Fitting a nanobody to a DUF4286 protein

How does a binder grip a surface where greasy side chains lie among polar ones? This site on a DUF4286 domain-containing protein from Flavobacteriales spans helix, strand and loop. Its phenylalanines and leucines offer surface to bury, while its polar groups need partners if they are shut away from water.

The target sequence: MIIYNTTFFVDAAVEEEWLEWFQNEQITNYLEKKHFSEGRFAKVTSHEQDGTVSYAMQLFCENQEKLMQFRKDILPYLQTESLKKFGTKVLSFETEMLHIKDFGSN

The starting nanobody: QVQLQESGGGLVQAGGSLRLSCKASGINSDDYYLTWYRQAPGKERELVALINDGDFIFTVDSVKGRFTISRDNVQNTVYLEMNNLKPEDTAVYYCNALSIRSRKSYWGQGTQVTVSS

Backbone model:
Amino acid sequence: MIIYNTTFFVDAAVEEEWLEWFQNEQITNYLEKKHFSEGRFAKVTSHEQDGTVSYAMQLFCENQEKLMQFRKDILPYLQTESLKKFGTKVLSFETEMLHIKDFGSN
Amino acid sequence: QVQLQESGGGLVQAGGSLRLSCKASGINSDDYYLTWYRQAPGKERELVALINDGDFIFTVDSVKGRFTISRDNVQNTVYLEMNNLKPEDTAVYYCNALSIRSRKSYWGQGTQVTVSS
Repeated sequence: MIIYNTTFFVDAAVEEEWLEWFQNEQITNYLEKKHFSEGRFAKVTSHEQDGTVSYAMQLFCENQEKLMQFRKDILPYLQTESLKKFGTKVLSFETEMLHIKDFGSN
Repeated sequence: QVQLQESGGGLVQAGGSLRLSCKASGINSDDYYLTWYRQAPGKERELVALINDGDFIFTVDSVKGRFTISRDNVQNTVYLEMNNLKPEDTAVYYCNALSIRSRKSYWGQGTQVTVSS
């Protein structure tokens, strides 16, 4: 299981428009071809910087082969659509992580 | 310190070609966008084409098929190949480096491109 983490750095002036667009349009595009089984999307509320807000999205992928197919076939389209609408006012940084363990408070 | 130096601008007739170069120094090969912008007189600076440190390229629709961005990682140079130039392509062209993680942006001084009819 691979956790594909994307951090979004969003110019505060476009945050509301981006958040609505992202949730209504982009999340569907991430999930359409079933490369990911599950996801978490959250606003980062600590360590805010001047004029920029941060969001994180963690997507769960079965294996490296499926992730590589997503990065080849889907990711460029998602990046292009974001640049068309927001230019560099929205940036993203991706991290691939090997999932080790889930645990609870029990 | 990141420094950018553009070259290759000049005067060219409509339908002609130019190749712009941007020599970049001080880039750590960490997640940077390298971007060509342009600014025509009395207009806002606009994004033209962008390349990351991998295989991703973005080109705005108005120049798609005519302009090509590329990079040479050995020479730390970004190119903008401009073909079938039109008078509306007349502008100062700027090279930009944007660190994705630090969100710091660095600009060159620009190179003039003038397309005569």

Numbering runs sequentially along each chain, without an antibody scheme. All structures and binding changes here come from a computational model that judges predicted interfaces, and none is measured. Each candidate is built on the working design, the best so far, and compared with it. All changes are in the binder.

At the start, the binder's CDR2 loop lies against a target helix around Leu83. CDR1 and CDR3 meet the strands bearing target Phe9, Leu91 and Phe93, and framework Tyr37 hydrogen-bonds to target Thr88.

What happens with isoleucine in place of Arg101 and leucine in place of Arg103, both in CDR3?

Prediction: The candidate scores far below the starting design. Arg101 lies against target Phe93, and Arg103 against target Phe9 and Thr52. With the shorter, uncharged replacements, the model cannot place the binder reliably. Arginine can lay its flat end against an aromatic ring, so a greasier substitute need not be an improvement.

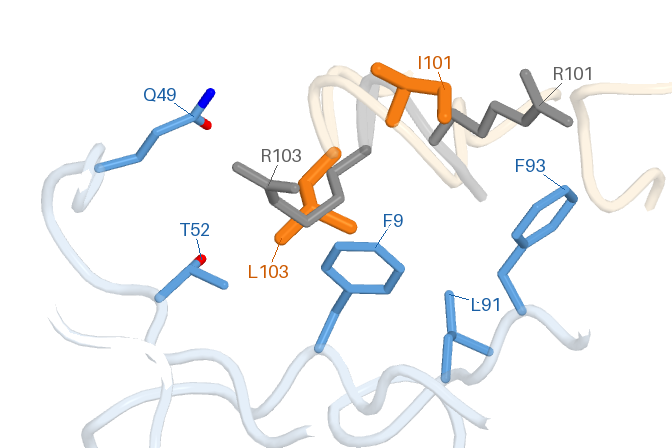
Isoleucine at 101 and leucine at 103 near target Phe9, Thr52 and Phe93, with old side chains gray, new ones orange and target residues blue. Dashes in these pictures mark polar contacts in a single prediction; a bond that most other predictions lack is treated as absent in the text.

How does the binder fare with glutamate in place of Asp31 in CDR1 and alanine in place of Arg101?

Prediction: Predicted affinity is much lower. Both original residues rest on target Phe93, and no dependable pose remains. Disturbing that ring's partners may be the cause.

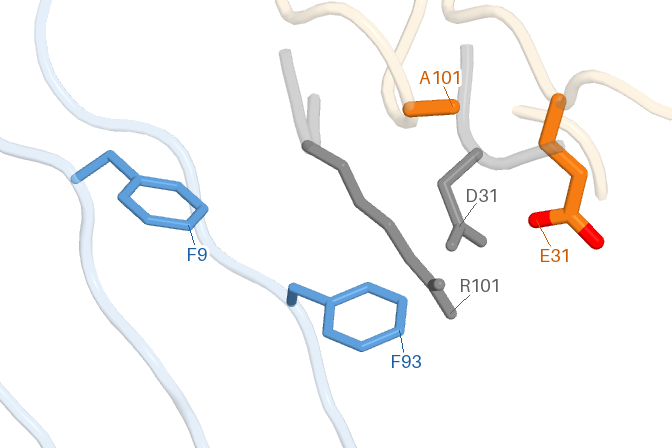
Glutamate at 31 and alanine at 101, laid onto the earlier pose beside target Phe9 and Phe93.

What about serine in place of Asp31 and valine in place of Arg103?

Prediction: It underperforms badly in silico. Ser31 only grazes target Phe93, while Val103 keeps the arginine's contacts with target Phe9 and Thr52. The visible loss is at 31, though it hardly explains so large a drop.

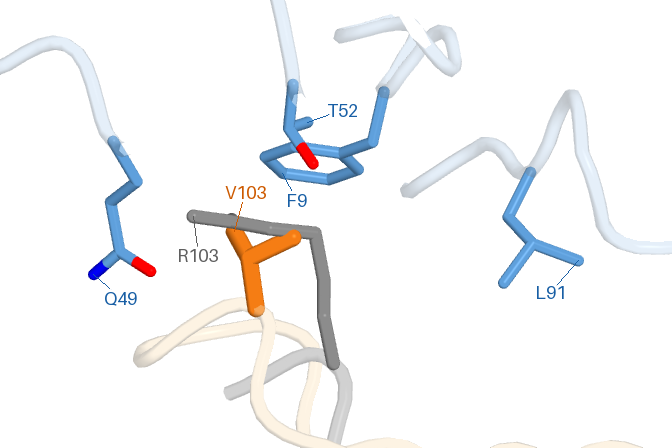
Valine at 103 with target Phe9, Gln49, Thr52 and Leu91.

What follows from lysine in place of Phe58, tryptophan in place of Leu98 and serine in place of Ile100?

Prediction: Binding is far less likely, by the model, which finds no convincing arrangement. Phe58 in CDR2 covers target Thr80, Leu83 and Lys84. In CDR3, Leu98 meets target Thr88 and Leu91, and Ile100 meets target Phe9. These hydrophobic contacts face a new charge, extra bulk and a small polar group all at once, and any could be costly.

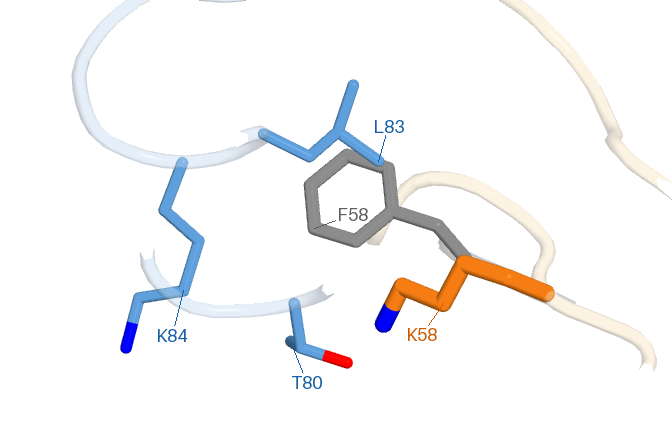
Lysine at 58 with target Thr80, Leu83 and Lys84.

How does the model treat glutamate in place of Asp31, phenylalanine in place of Tyr33 and tyrosine in place of Leu50?

Prediction: Predicted affinity decreases. Phe33 keeps target Leu91 and adds Phe9, Tyr50 keeps target Leu83 and adds Leu91, and Ile100 reaches target Phe93. However, Glu31 leaves that ring, and Leu98 loses target Thr88. Added contact does not guarantee a better predicted fit.

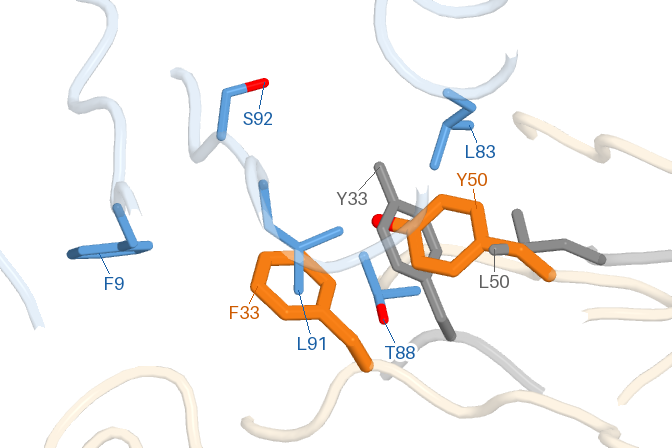
Phenylalanine at 33 and tyrosine at 50 with target Phe9, Leu83 and Leu91.

What comes of phenylalanine in place of Asp31, tyrosine in place of Ile100 and methionine in place of Arg103?

Prediction: This candidate scores below the starting design. The binder shifts: Phe31 has no lasting contact, Tyr100 trades target Phe9 for Phe93, and Met103 keeps target Phe9 but loses Thr52. Tyr33 gains a hydrogen bond to the target's Ser92 backbone and Leu47 reaches target Thr88, while Phe58 releases target Lys84 and Leu98 releases target Thr88. The new rings may suit the original seating poorly.

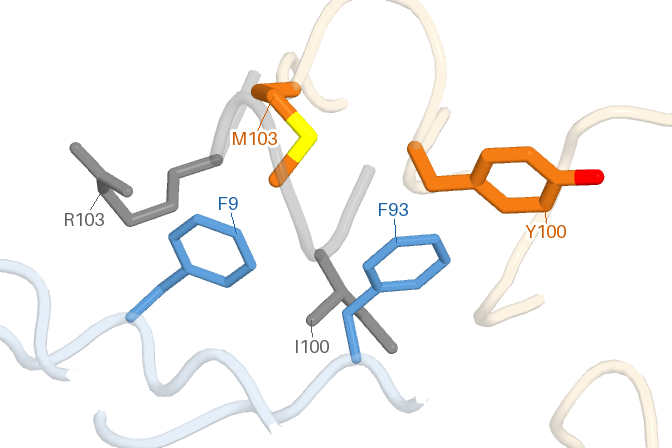
Tyrosine at 100 and methionine at 103 by target Phe9 and Phe93, with the old binder laid onto the new pose.

What is the effect of serine in place of Leu98 and tyrosine in place of Arg103?

Prediction: Predicted affinity decreases sharply, and the pose becomes uncertain. Serine offers little to replace leucine against target Thr88 and Leu91, and a rigid ring may fit target Phe9 and Thr52 less easily than arginine does. The starting design remains the working design.

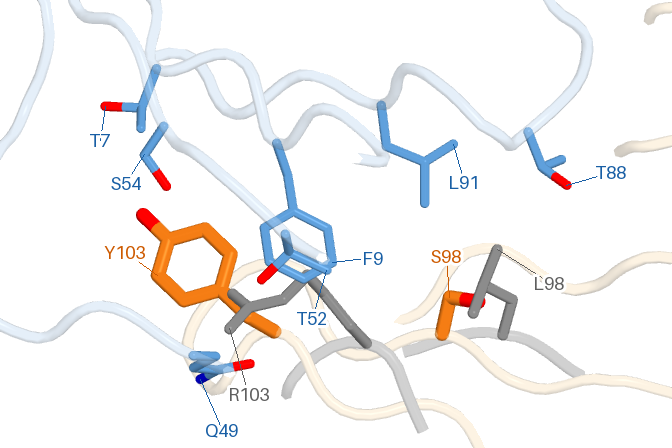
Serine at 98 and tyrosine at 103 with target Phe9, Thr52, Thr88 and Leu91.

What happens with tyrosine in place of Asn52, phenylalanine in place of Leu98 and arginine in place of Ser102?

Prediction: The candidate outperforms the starting design in silico. Phe98 keeps target Leu91 and exchanges Thr88 for Phe9, plausibly a better partner for a nonpolar ring. Tyr52 in CDR2 brushes target Gln79, Ser92, Phe93 and Glu94, where asparagine has no steady contact. Position 102 stays clear of the target.

Elsewhere, Tyr33 hydrogen-bonds to the target's Ser92 backbone, Ile100 gains target Phe93, and Arg103 leaves target Thr52 and hydrogen-bonds to target Ser54. The three changes share the credit and enter the working design.

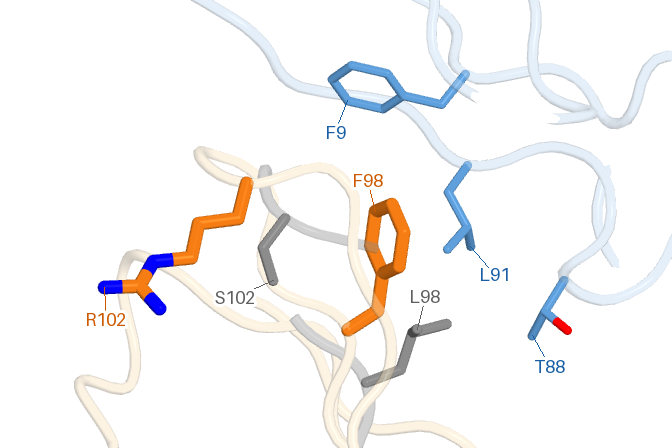
Phenylalanine at 98 and arginine at 102, shown with target Phe9, Thr88 and Leu91.

How does the binder fare with histidine in place of Tyr33 and valine in place of Arg103?

Prediction: Predicted affinity increases. His33 gives up packing against target Leu91 and Ser92 but preserves the backbone hydrogen bond. Tyr52 settles against target Gln79 and Leu91, perhaps using the vacated room, and Asp31 regains target Phe93. Val103 meets target Phe9 and Thr52, where arginine meets target Phe9, Gln49 and Ser54.

The same valine appears in an earlier, much poorer candidate, so its value probably depends on its company. Both changes are kept.

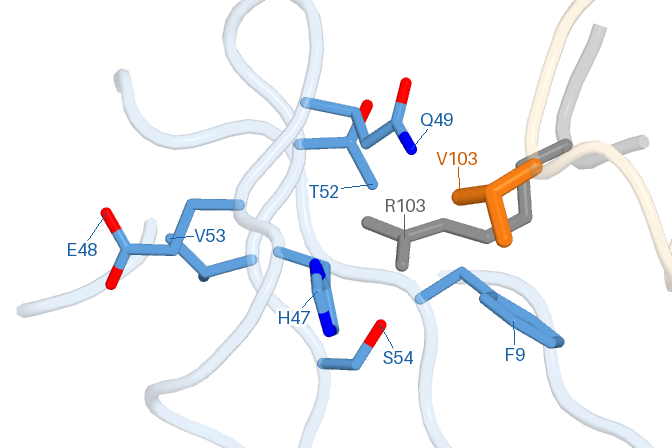
Valine at 103 among target Phe9, Gln49, Thr52 and Ser54.

What about leucine in place of Thr35 in CDR1 and histidine in place of Ser105 in CDR3?

Prediction: It scores above the working design. Leu35 sits against target Thr88, which the shorter threonine only skims, and may bury its methyl group. His105 lightly touches target Leu91, where serine makes no steady contact. Framework Tyr37 loses its packing on target Thr88, though their hydrogen bond persists. Both changes carry forward.

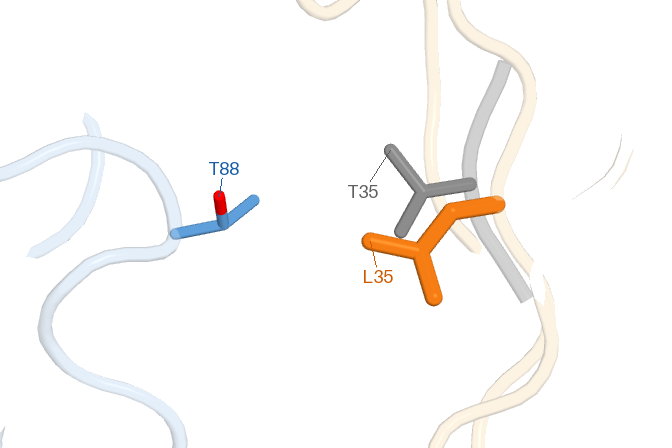
Leucine at 35 beside target Thr88.

What follows from valine in place of Phe56 and glycine in place of Phe58?

Prediction: The model finds binding much less likely and offers no trustworthy pose. Phe56 covers target Pro76, Gln79 and Leu83, and Phe58 continues along the helix over target Thr80, Leu83 and Lys84. Removing both rings probably leaves this stretch largely uncovered.

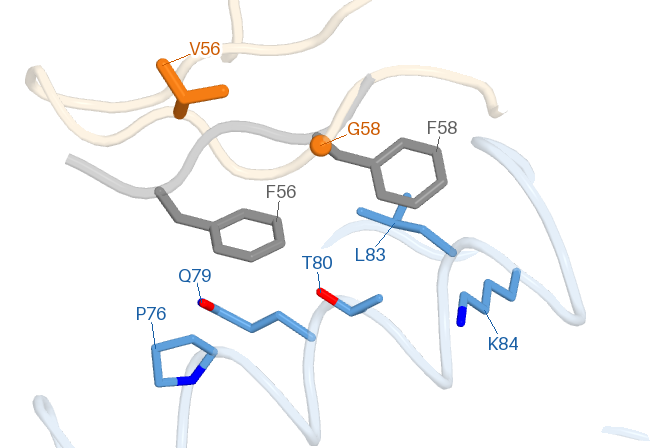
Valine at 56 and glycine at 58, laid onto the earlier pose by target Pro76, Gln79, Thr80, Leu83 and Lys84.

What comes of isoleucine in place of Phe58 and valine in place of Phe98?

Prediction: Predicted affinity is far lower, with the binder's position unresolved. Both replacements remain hydrophobic, but these compact, branched groups may lack the reach to cover the target helix from 58, or target Phe9 and Leu91 from 98.

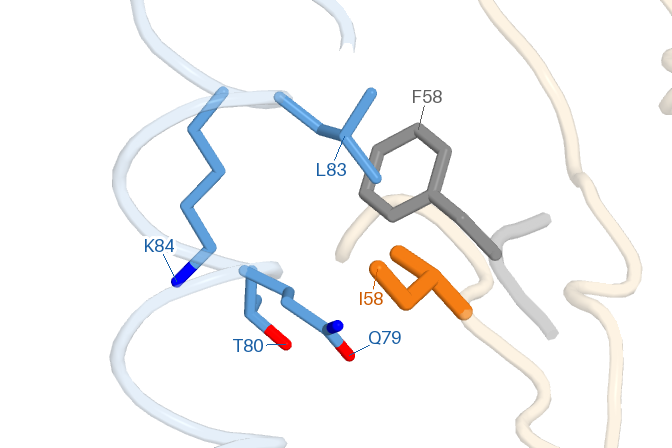
Isoleucine at 58 with target Gln79, Thr80, Leu83 and Lys84.

How does the model treat methionine in place of Asp31 and serine in place of His33?

Prediction: The candidate underperforms in silico. Met31 still lies on target Phe93, but Ser33 loses the hydrogen bond to the target's Ser92 backbone. Serine can form such bonds, yet is probably too short to do so here.

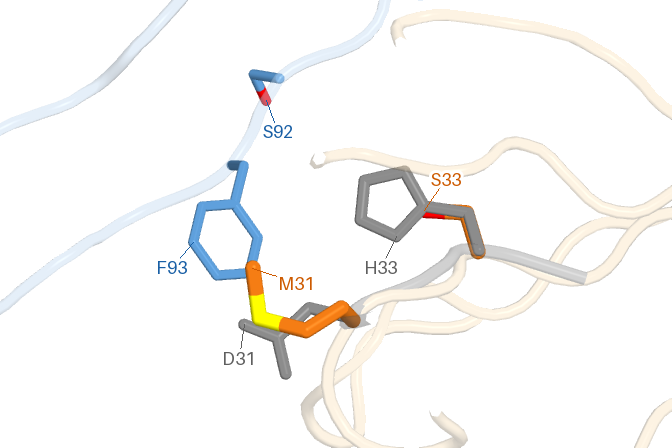
Methionine at 31 and serine at 33 with target Ser92 and Phe93.

What is the effect of phenylalanine in place of Leu50, alanine in place of Phe56 and leucine in place of Phe98?

Prediction: It scores far below the working design and has no reliable pose. Leu50 and Phe56 both meet target Leu83, and Phe98 spans target Phe9 and Leu91. Since the starting design holds a pose with Leu98, reshaping the cover over the helix is a plausible cause, though unproven.

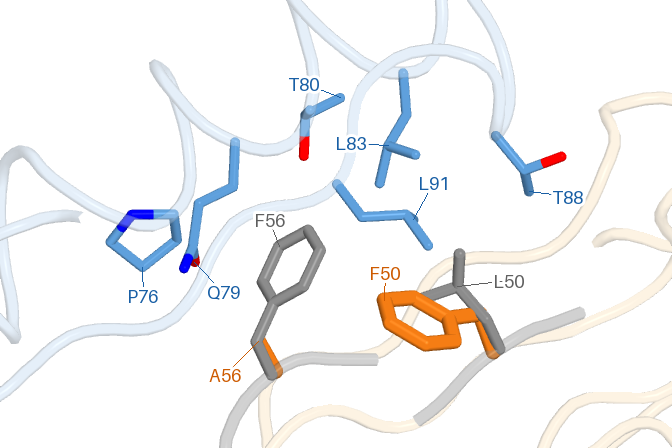
Phenylalanine at 50 and alanine at 56, laid onto the earlier pose near target Pro76, Gln79 and Leu83.

What happens with threonine in place of Leu35 and asparagine in place of Asp53 in CDR2?

Prediction: Predicted affinity is lower. Thr35 again only skims target Thr88. Asn53 lies against target Phe93 as aspartate does, but Asp31 loses that ring. This agrees with leucine helping at 35, without excluding a role for the charge at 53.

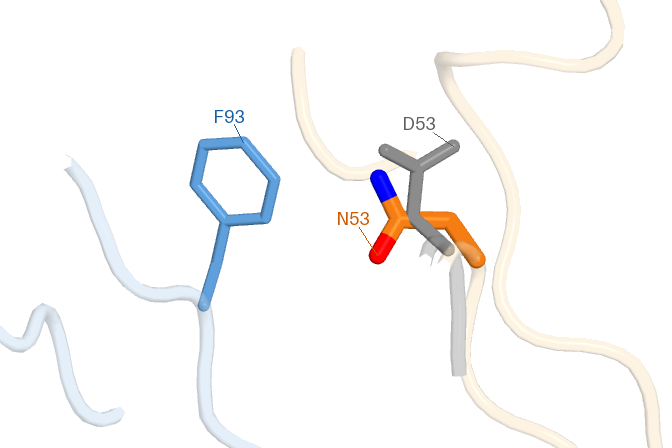
Asparagine at 53 beside target Phe93.

What about glutamine in place of Leu35, isoleucine in place of Tyr52 and threonine in place of Val103?

Prediction: Predicted affinity decreases steeply. In the working design, Tyr52 lies against target Gln79 and Leu91 and also hydrogen-bonds to the target's Ser92 backbone. Ile52, shorter and without a hydroxyl, does none of this. Gln35 only brushes target Thr88 and Leu91, and Thr103 keeps target Phe9 and Thr52 but loses Gln49. Asp31 and Asp53 both leave target Phe93, so the loosening looks widespread.

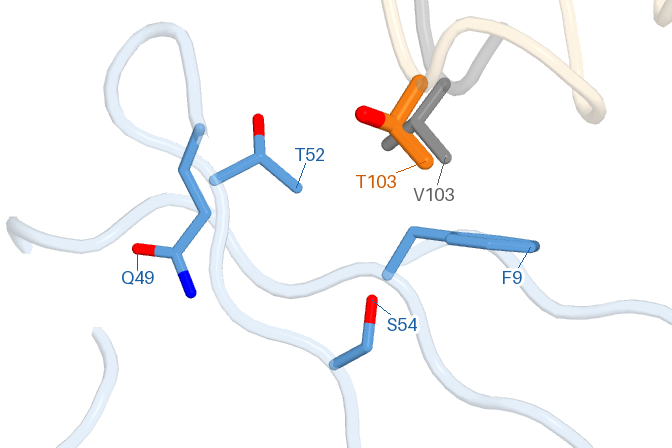
Threonine at 103 with target Phe9, Gln49, Thr52 and Ser54.

How does the binder fare with serine in place of Tyr52, tryptophan in place of Phe58 and isoleucine in place of Val103?

Prediction: It is less likely to bind, by the model. Ile103 preserves valine's contacts, but Ser52 loses all of tyrosine's. Trp58 retains only target Leu83, dropping target Thr80 and Lys84, and Leu50 comes off target Leu83. A larger ring need not cover more of the helix.

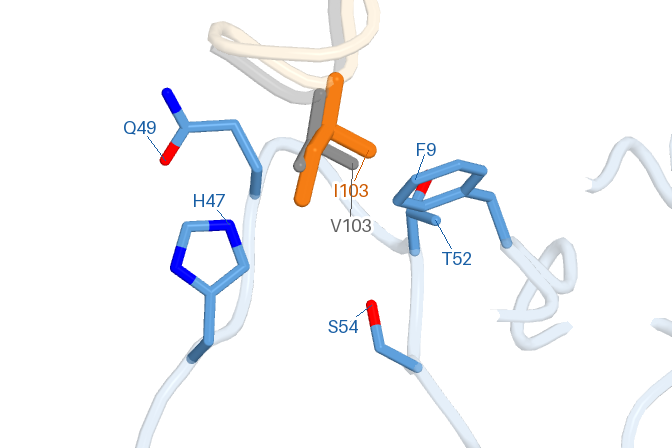
Isoleucine at 103 with target Phe9, Gln49 and Thr52.

What follows from serine in place of Tyr52, tryptophan in place of Ile100 and tyrosine in place of Arg102?

Prediction: The candidate heavily underperforms in silico. Trp100 meets target Phe9 and Phe93 as isoleucine does, and position 102 grazes target Gln49 either way. Ser52 again makes no lasting contact, and Leu50 again loses target Leu83, suggesting that tyrosine helps seat its neighbor. The contacts do not explain why this drop is larger than the previous one.

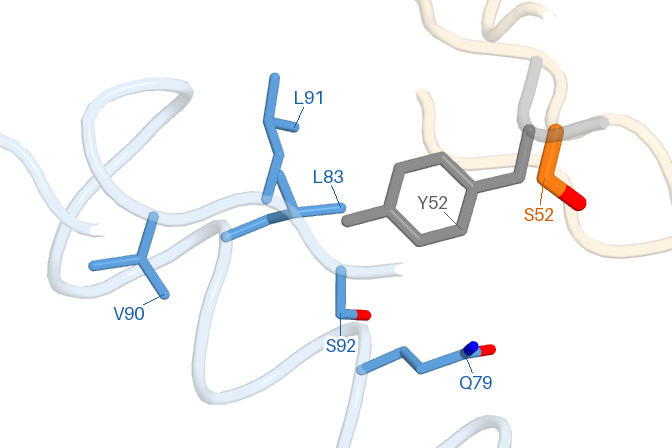
Serine at 52 with target Gln79, Leu83, Leu91 and Ser92.

What comes of phenylalanine in place of Asp30 in CDR1 and arginine in place of Tyr52?

Prediction: It scores below the working design. Arg52 keeps the bond to the target's Ser92 backbone, adds one to that side chain and forms a salt bridge with target Glu94, but gives up packing against target Gln79 and Leu91. Phe30 skims target Phe93, where aspartate has no steady contact, and His33 gains target Leu91. Meanwhile Asp31 and Asp53 leave target Phe93, and Leu50 leaves target Leu83. The polar gains, which compete with water, apparently fail to repay the lost packing.

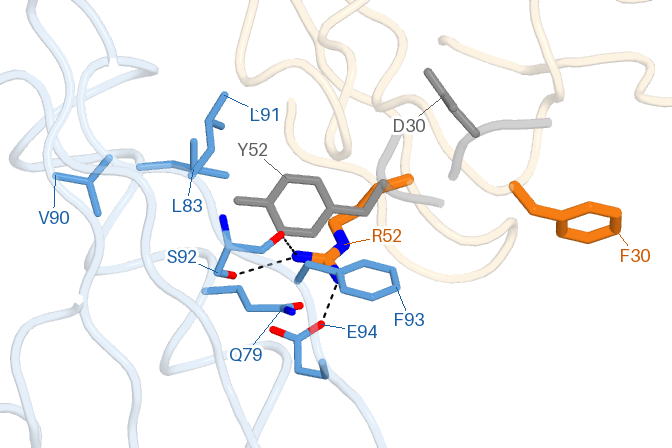
Arginine at 52 and phenylalanine at 30 with target Gln79, Leu91, Ser92, Phe93 and Glu94.

The best design overall carries His33, Leu35, Tyr52, Phe98, Arg102, Val103 and His105. Its predicted affinity is far higher than that of the start, and the model is confident of its interface.

Its sequence: QVQLQESGGGLVQAGGSLRLSCKASGINSDDYHLLWYRQAPGKERELVALIYDGDFIFTVDSVKGRFTISRDNVQNTVYLEMNNLKPEDTAVYYCNAFSIRRVKHYWGQGTQVTVSS

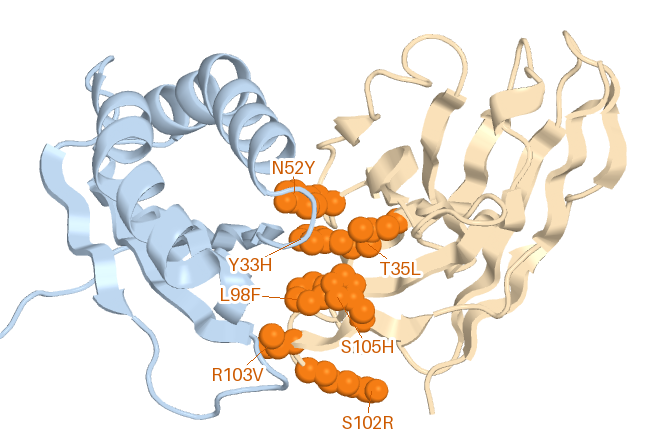
The whole final complex, with the target pale blue, the binder pale orange and side chains that differ from the start as orange spheres.

Because changes always come in groups, what this target wants is inferred from patterns. The predictions favor phenylalanines at binder positions 56 and 58, with Leu50, covering the target helix around Leu83. On the strands they favor nonpolar side chains of matched size: Phe98 against target Phe9 and Leu91, Ile100 against target Phe9 and Phe93, and Val103 against target Phe9, Gln49 and Thr52. Binder Tyr52 links helix and strand, and joins His33 in hydrogen-bonding to the target's Ser92 backbone. Target Thr88 takes packing from binder Leu35 and Leu47 and a hydrogen bond from binder Tyr37, while binder Asp31 and Asp53 rest against target Phe93.

The predictions weigh against shrinking the binder's rings at 52, 56, 58 and 98, putting serine at 33, or adding bulk at 50, 58 and 100. Every candidate that replaces binder Asp31 or Arg101 also scores lower, although Arg101 has no firm contact in the best design. Above all, the predictions favor close packing supported by backbone hydrogen bonds over new contacts gained at the cost of that fit.